Tuning a nanobody against the endoribonuclease YbeY

The surface this nanobody covers on YbeY, an endoribonuclease from Acidobacteriota, is a stretch of beta strands bordered by loops and a helix. It mixes exposed aromatic side chains with acidic and basic ones.

Target sequence: MEVETRSSASGAPSPARVRRVLSAAAAALGRRARDVSVYFCGDRRMTGLNRRWRRRSGPTDVLAFPAGGADSRFLGDIVISVPYATRQARHRGENVSREMDRLLLHGYLHLLGYDHETDHGQMEALESKLRRRLGIAEKTR

Starting nanobody (VHH, 114 residues): QVQLVESGGGLVQAEGSLRLSCLVSGDISNILSLGWYRQAPGKQREFVARIFYSGSASYADSVRGRFTISKDNSKKTLYLQMGSLQPEDTAVYYCRLLLDGDYWGQGTQVTVSS

Modelled complex:
């Protein structure tokens, strides 16, 4: 699995951590290793993407852009707003690093085709299971 | 503001070659994703190739070893060199750019005759 990590915002996780989280998620799911691109940005960039991709106003924490097709070594792109994620982590009383891991996992499941808005809770259940297995479940360190 | 114009498509015989070009206009600082997709009649659009910021590339399994993606930053142009073309490669080929939005070109037709 090749994971390209880029950031235009300060406070993003290291590329090594991003690769570790996504590789562990793929292994836990027994999935074929496929390439992923992850980009960390600010709220302005996220607001533009969210408007055009989701047709919603304002920023969000994570967006996923699937490449599509089972014949692809490239799975898709994940975009995370660092300042949005930081504010959410602080509001929840969570560690920012753990919030980033959660958003990475969430974006990855979307790239695999899971959609919590149209399923019967399958994505949420899987996400919780993976977070527990990978040690990114909600608990104090 | 950002526009993508594909060119270089056409009719070619099986085992032939084509080079597609995608001219990118506008400010392309902070490109998140840049690549090629294709859509055959009656099928969904599918991934063909992507070039990473590092310069490495990822390909669909069906085109690996036959197609080469590259870019020329001075000309703001993305290329797809297609070799050993087969009738199954017949499709409209699209350039795709993820920047401050998800941008697609209008496409260029590639037709491979047997």
């Amino acid at each position: 699995m090749e994971v390209e990590t880029r950031s235009s915002a300060s406070g993003a996780p290291s590329p090594a951590r991003v690769r570790r989280v996504l590789s562990a998620a793929a292994a836990a799911l027994g999935r074929r290793a496929r390439d992923v691109s992850v980009y960390f940005c600010g709220d302005r960039r996220m607001t533009g993407l969210n408007r055009r991709w989701r047709r919603r106003s304002g920023p969000t924490d994570v967006l996923a852009f699937p490449a599509g097709g089972a014949d692809s070594r490239f799975l898709g792109d994940i975009v995370i707003s660092v300042p949005y994620a930081t504010r959410q982590a602080r509001h929840r009383g969570e560690n920012v690093s753990r919030e980033m891991d959660r958003l990475l996992l969430h974006g990855y499941l979307h790239l695999l085709g899971y959609d919590h808005e149209t399923d019967h809770g399958q994505m949420e259940a899987l996400e919780s299971k993976l977070r527990r297995r990978l040690g990114i479940a909600e608990k104090t360190r | 503001q950002v526009q993508l114009v594909e060119s270089g498509g056409g009719l070619v015989q099986a085992e032939g070659s084509l080079r597609l070009s995608c001219l990118v206009s506008g400010d392309i600082s902070n490109i998140l994703s840049l690549g090629w997709y294709r859509q055959a009649p009656g099928k969904q659009r599918e991934f063909v190739a992507r070039i990473f910021y590092s310069g490495s590339a990822s390909y669909a399994d069906s085109v690996r070893g036959r197609f080469t993606i590259s870019k020329d930053n001075s000309k703001k142009t993305l290329y797809l060199q297609m070799g050993s073309l087969q009738p199954e490669d017949t499709a409209v080929y699209y350039c795709r750019l993820l920047l401050d939005g998800d941008y697609w070109g209008q496409g260029t037709q590639v037709t491979v005759s047997s």

All structures and binding effects here are model predictions, so experiments might show something different. Numbering runs sequentially along each chain and follows no antibody scheme.

At the start, the binder's CDR1 loop lies against target Arg6 and Tyr39, CDR2 against target Glu4 and Phe74, and CDR3 against target Phe65, Asp77 and the helix. Each variant mutates the working design, meaning the best binder so far, and is compared with it.

1. Predicted binding improves after L32F. In CDR1, the original leucine rests against target Tyr39, while phenylalanine also reaches target Leu49 and Val79. The larger nonpolar side chain probably covers this hydrophobic patch better, outweighing the polar links that CDR3 loses to target Arg52 and Asp77. L32F joins the working design.

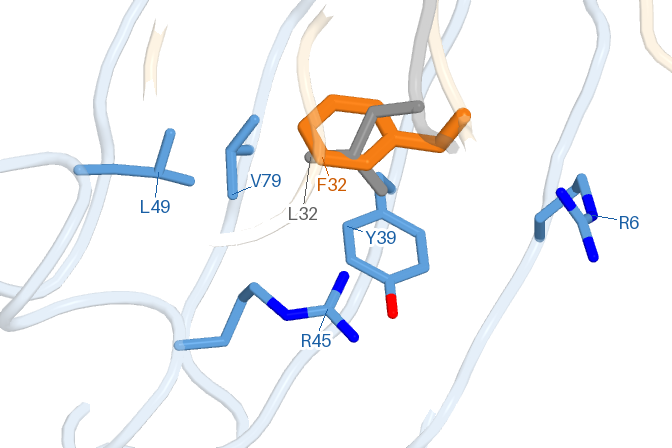
L32F, with the old side chain in gray, the new one in orange, and target residues including Tyr39, Leu49 and Val79 in blue. These views use one predicted model apiece and draw its polar contacts as dashes; the discussion ignores those that don't recur across predictions.

2. Bearing F32L and D100R, the binder is predicted to bind far less strongly. The restored leucine meets target Asp77 instead of the hydrophobic patch. In CDR3, Asp100 only grazes the target helix, and arginine finds no steady partner. The pose shifts. Undoing the previous gain probably contributes, though the arginine's share is unknown.

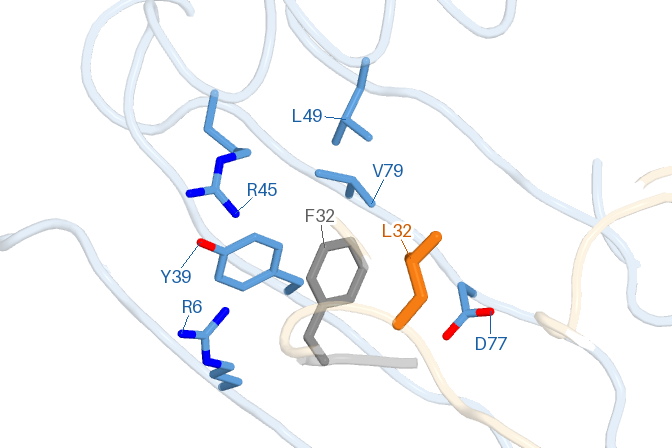
F32L among target Tyr39, Leu49, Asp77 and Val79.

3. The R50Y variant's affinity is estimated to be close to that of the working design. In CDR2, tyrosine preserves arginine's hydrogen bond to target Ser37 and its contact with target Phe74. The salt bridge to target Asp77 goes, but binder Arg96 forms one instead, which may compensate. The working design keeps Arg50.

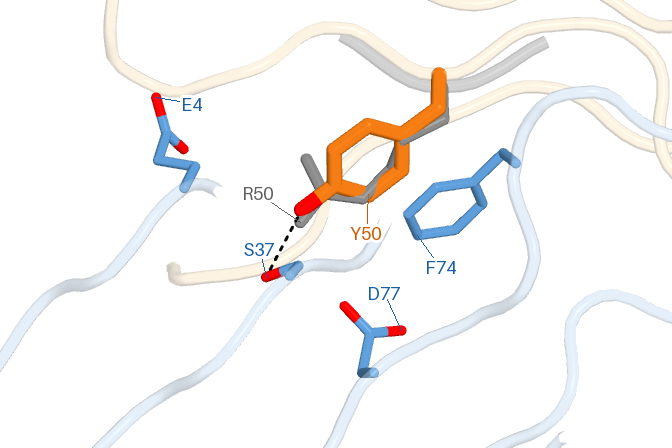
R50Y beside target Glu4, Ser37, Phe74 and Asp77.

4. Taken alone, F52Y is expected to bind less tightly than the working design. This CDR2 phenylalanine touches target Glu2, Glu4, Asp35 and Phe74, of which tyrosine retains only Glu4. Binder Ser54 and Ser58 also lose hydrogen bonds, suggesting that the added hydroxyl disturbs how the loop sits.

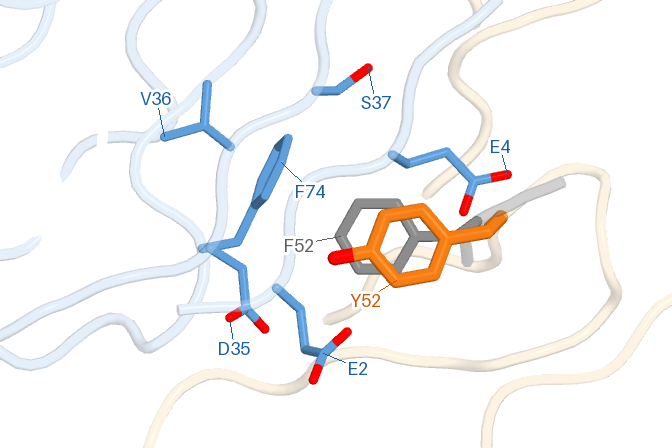
F52Y with target Glu2, Glu4, Asp35 and Phe74.

5. The computed verdict on F32Y is reduced binding. Tyrosine stays on target Tyr39 but leaves Leu49 and Val79, lying instead by target Arg6 and Ser37 and hydrogen bonding to the backbone of Val38. Satisfying the hydroxyl seems to draw the ring away from more useful nonpolar contacts.

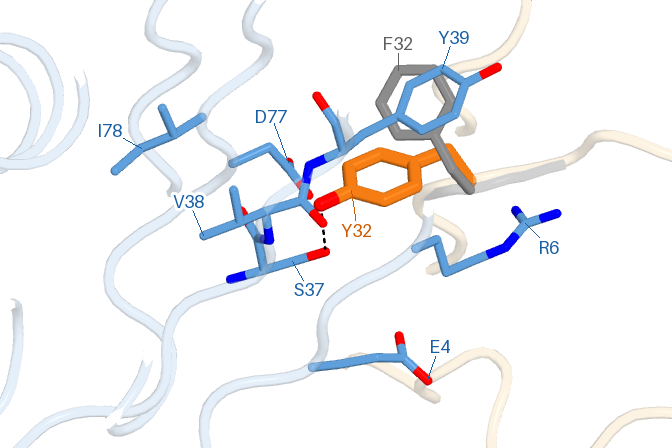
F32Y near target Arg6, Ser37, Val38 and Tyr39.

6. Modelled binding falls sharply after Y53P and D100L. Binder Tyr53 makes a backbone hydrogen bond to target Glu4 and leans on target Arg6. Proline, which has no backbone NH to donate, loses the bond and makes little contact. Binder Leu100 meets target Trp53, Arg54 and Phe65, but in a different pose that either mutation could cause.

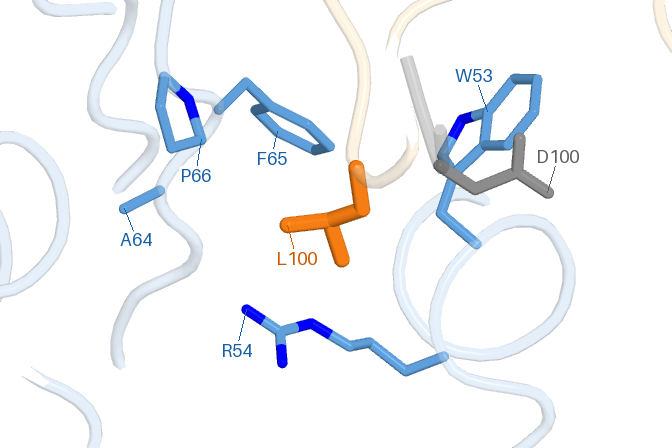
D100L by target Trp53, Arg54 and Phe65, with the earlier binder overlaid on the variant's pose.

7. With S56M and D100K, the binder is predicted to hold the target less strongly. Methionine replaces a CDR2 hydrogen bond to target Glu2 with simple packing. Lysine engages target Arg45 and Leu49 more closely than aspartate does, but binder Leu99 loses its backbone hydrogen bond to that arginine. Either lost bond could matter, as could putting two positive charges together.

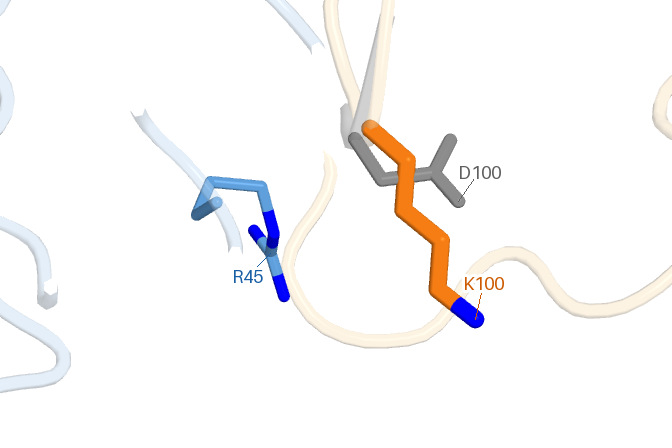
D100K next to target Arg45.

8. The F32N variant's estimated affinity is far below that of the working design. Asparagine still touches target Tyr39 but gives up Leu49 and Val79, and binder Ser58 and Leu99 lose hydrogen bonds. A small polar amide appears poorly suited to covering this hydrophobic patch.

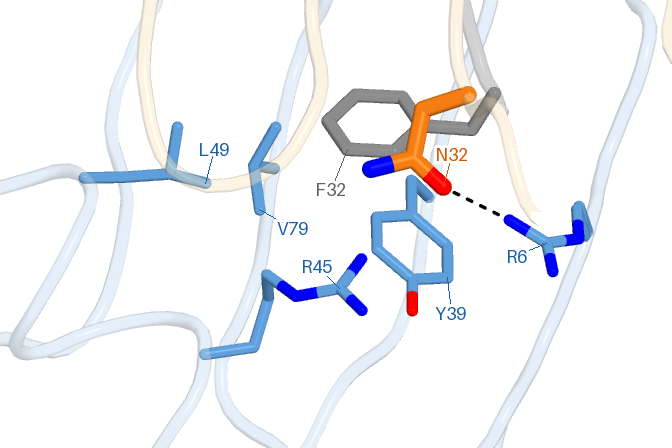
F32N alongside target Tyr39, Leu49 and Val79.

9. Taken together, I31V and F52R are expected to tighten binding. Valine preserves the backbone hydrogen bond to target Arg6. Arginine trades the ring's broad packing for a salt bridge to target Asp35, while binder Arg50 switches its bridge from target Asp77 to Glu4. Positive charge plausibly suits this acidic area, although neither mutation is tested alone. Both carry forward.

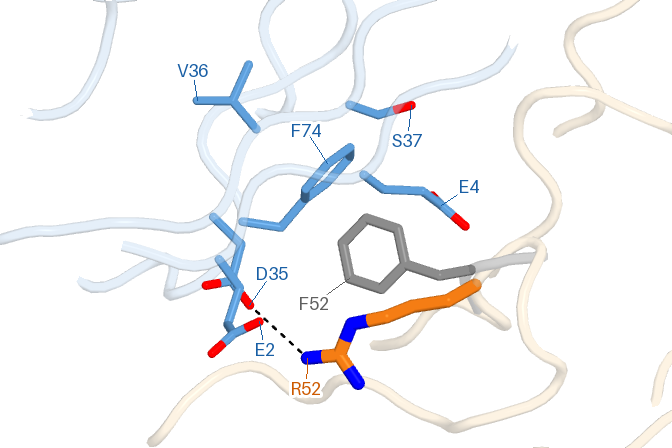
F52R among target Glu2, Glu4, Asp35 and Phe74.

10. The predicted verdict on L99I with D102S is greatly reduced binding. Binder Leu99 only brushes target Arg45 and Leu49, whereas isoleucine sits against target Trp53 and Phe65 in a different pose. Serine loses the contact that binder Asp102 makes with target Phe65. One or both CDR3 positions may help set the binder's orientation.

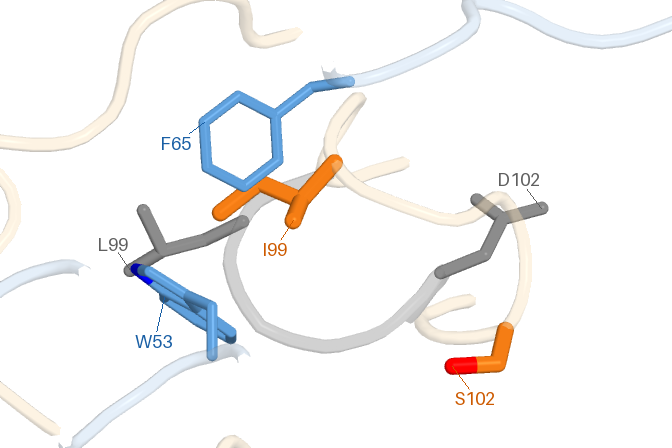
L99I and D102S by target Trp53 and Phe65, with the earlier binder overlaid on the variant's pose.

11. Computed binding drops steeply after S33N and Y53F. Asparagine hydrogen bonds to target Asp77, which serine hardly reaches here. Phenylalanine moves position 53's backbone hydrogen bond from target Glu4 to Arg6, while binder Val31 and Phe32 lose their holds on that arginine. The new bonds may come at the expense of CDR1's fit.

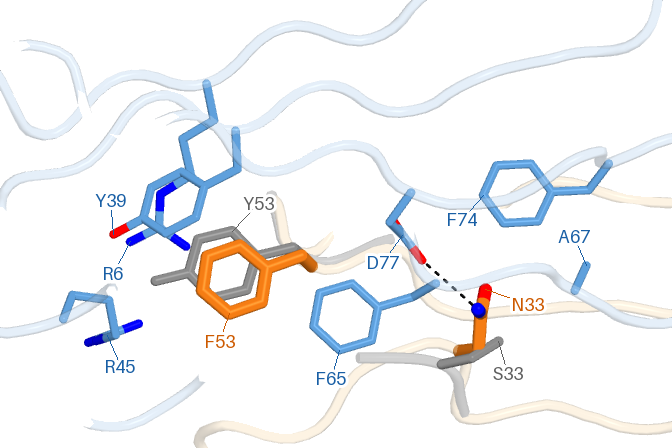
S33N and Y53F near target Arg6, Tyr39 and Asp77, with the earlier binder overlaid on the variant's pose.

12. Bearing F32I and L99F, the binder is predicted to bind more strongly. Binder Phe32 by now touches target Arg6 and Tyr39, whereas isoleucine contacts target Tyr39 and Val79. At binder position 99, phenylalanine turns a glancing contact with target Arg45 into packing. Either the nonpolar fit or the ring against arginine could explain the gain, and both mutations enter the working design.

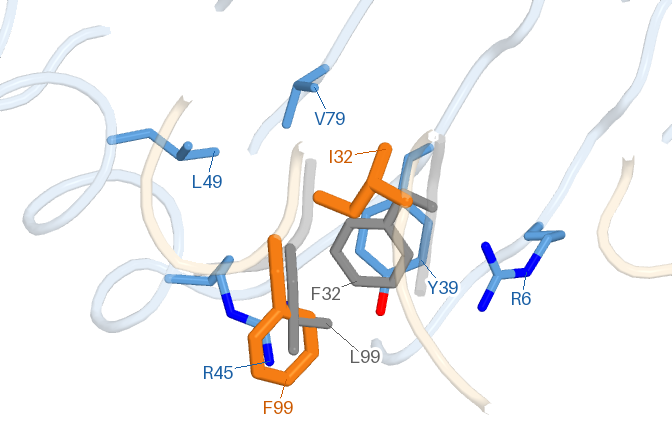
F32I and L99F with target Tyr39, Arg45 and Val79.

13. Affinity with I32Q and R52N is estimated to be far lower than that of the working design. Glutamine keeps target Tyr39 and hydrogen bonds to target Ser37, but loses Val79. Asparagine gives up the salt bridge to target Asp35 and hydrogen bonds to target Glu4, while binder Tyr53 loses its own bond there. The result fits a nonpolar preference at position 32, without isolating it.

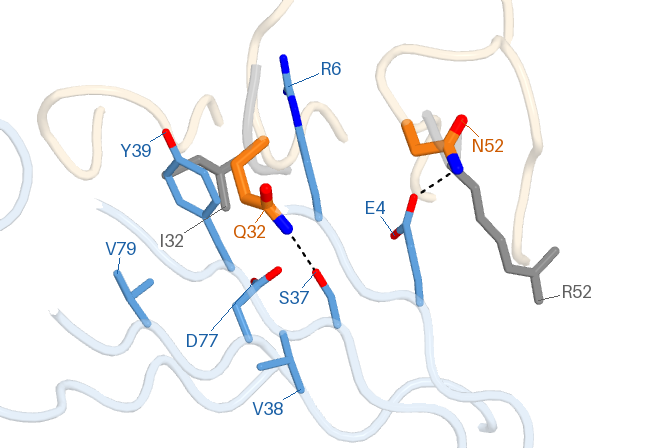
I32Q and R52N beside target Glu4, Ser37, Tyr39 and Val79.

14. Taken as a pair, V31I and Y53F are expected to leave binding about as tight as before. Isoleucine loses valine's backbone hydrogen bond to target Arg6, but phenylalanine makes backbone bonds to both target Glu4 and Arg6 and packs more widely. CDR1 gains bonds to target Arg45, while binder Arg52 loses its salt bridge. The changes seem to cancel, and neither mutation is kept.

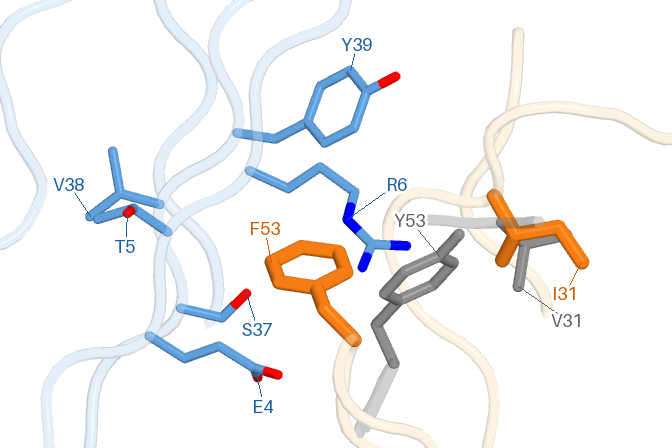
V31I and Y53F along target Glu4, Thr5, Arg6 and Tyr39.

15. The modelled verdict on R52L with S54D is much weaker binding. Leucine cannot form arginine's salt bridge to target Asp35. Aspartate replaces a serine lying near target Glu4, and both new side chains end up at target Arg6 in a different pose. Making CDR2 more negative may push it off the acidic area.

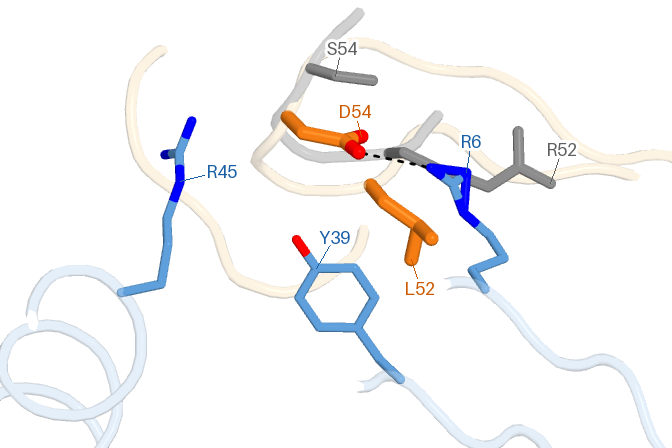
R52L and S54D near target Arg6, Tyr39 and Arg45, with the earlier binder overlaid on the variant's pose.

16. Predicted binding is greatly reduced after S54Y and D100Y. Binder Tyr54, like the serine before it, scarcely meets target Glu4, while Tyr100 rests more firmly on target Arg45 than aspartate does. Binder Asn30 and Ser33 lose hydrogen bonds to target Arg6 and Asp77, respectively. These modest changes do not readily explain so large a drop.

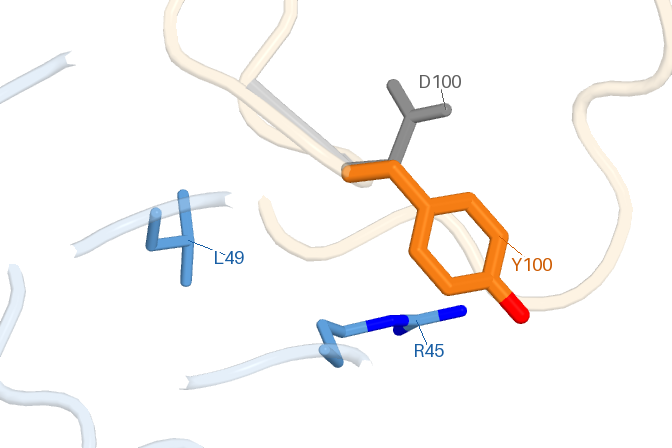
D100Y beside target Arg45 and Leu49.

17. Carrying Y53D and L98H, the binder is expected to bind far less strongly. The mutations replace the tyrosine lying on target Glu4 and Arg6 and the leucine lying on target Phe65 and Asp77. No reliable pose emerges, so there are no new contacts to interpret.

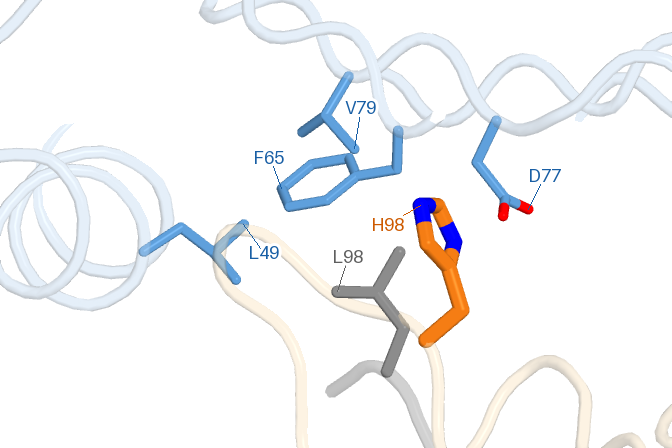
L98H by target Phe65 and Asp77, with the variant overlaid on the working design's pose.

18. The L98N variant's affinity is estimated to be far lower than that of the working design. Again the binder cannot be placed with confidence, and this time one mutation is enough. Asparagine is close to leucine in size but polar, which suggests that nonpolar packing against target Phe65 anchors CDR3.

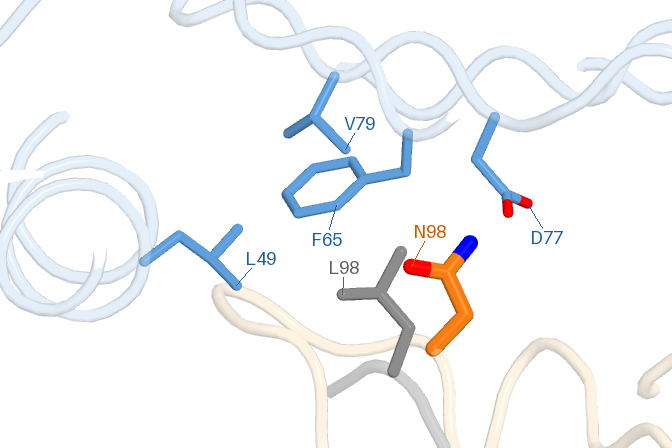
L98N by target Phe65 and Asp77, with the variant overlaid on the working design's pose.

The best design overall is variant 12, which differs from the start by I31V, L32I, F52R and L99F. It is predicted to bind far better than the starting nanobody, with a confidently modelled interface.

Final sequence: QVQLVESGGGLVQAEGSLRLSCLVSGDISNVISLGWYRQAPGKQREFVARIRYSGSASYADSVRGRFTISKDNSKKTLYLQMGSLQPEDTAVYYCRLLFDGDYWGQGTQVTVSS

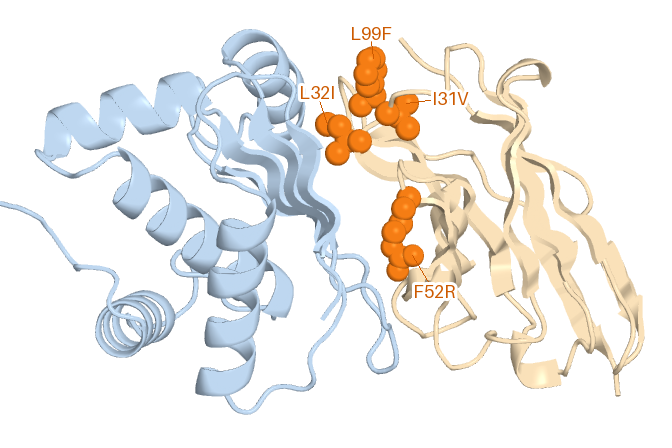
The whole final complex, with the target in pale blue, the binder in pale orange and the side chains that differ from the start as orange spheres.

So what does YbeY want from a binder? The predictions favor a nonpolar center: isoleucine or phenylalanine at binder position 32 against target Tyr39 and Val79, and leucine at 98 against target Phe65. Single mutations give the clearest evidence at these two positions. Binder Phe99 against target Arg45 also fits, though its benefit is seen only together with Ile32.

Around that center, the predictions favor a positive CDR2 facing target Glu4 and Asp35, plus backbone hydrogen bonds from binder positions 31 and 53 to target Arg6 and Glu4. Individual links can be traded, since tyrosine can stand in for binder Arg50, and one variant loses binder Arg52's salt bridge at no evident cost. Binder Ser33 and Arg96 pair with target Asp77, while framework Tyr37 and Phe47 cover target Ala67.

The predictions argue against polar side chains at binder positions 32 and 98, and against tyrosine at 52. Less certainly, because the evidence comes from paired mutations, they disfavor proline or added acids in CDR2 and replacement of binder Asp100 or Asp102. A new hydrogen bond is no guarantee of progress on this surface, particularly when it costs nonpolar packing.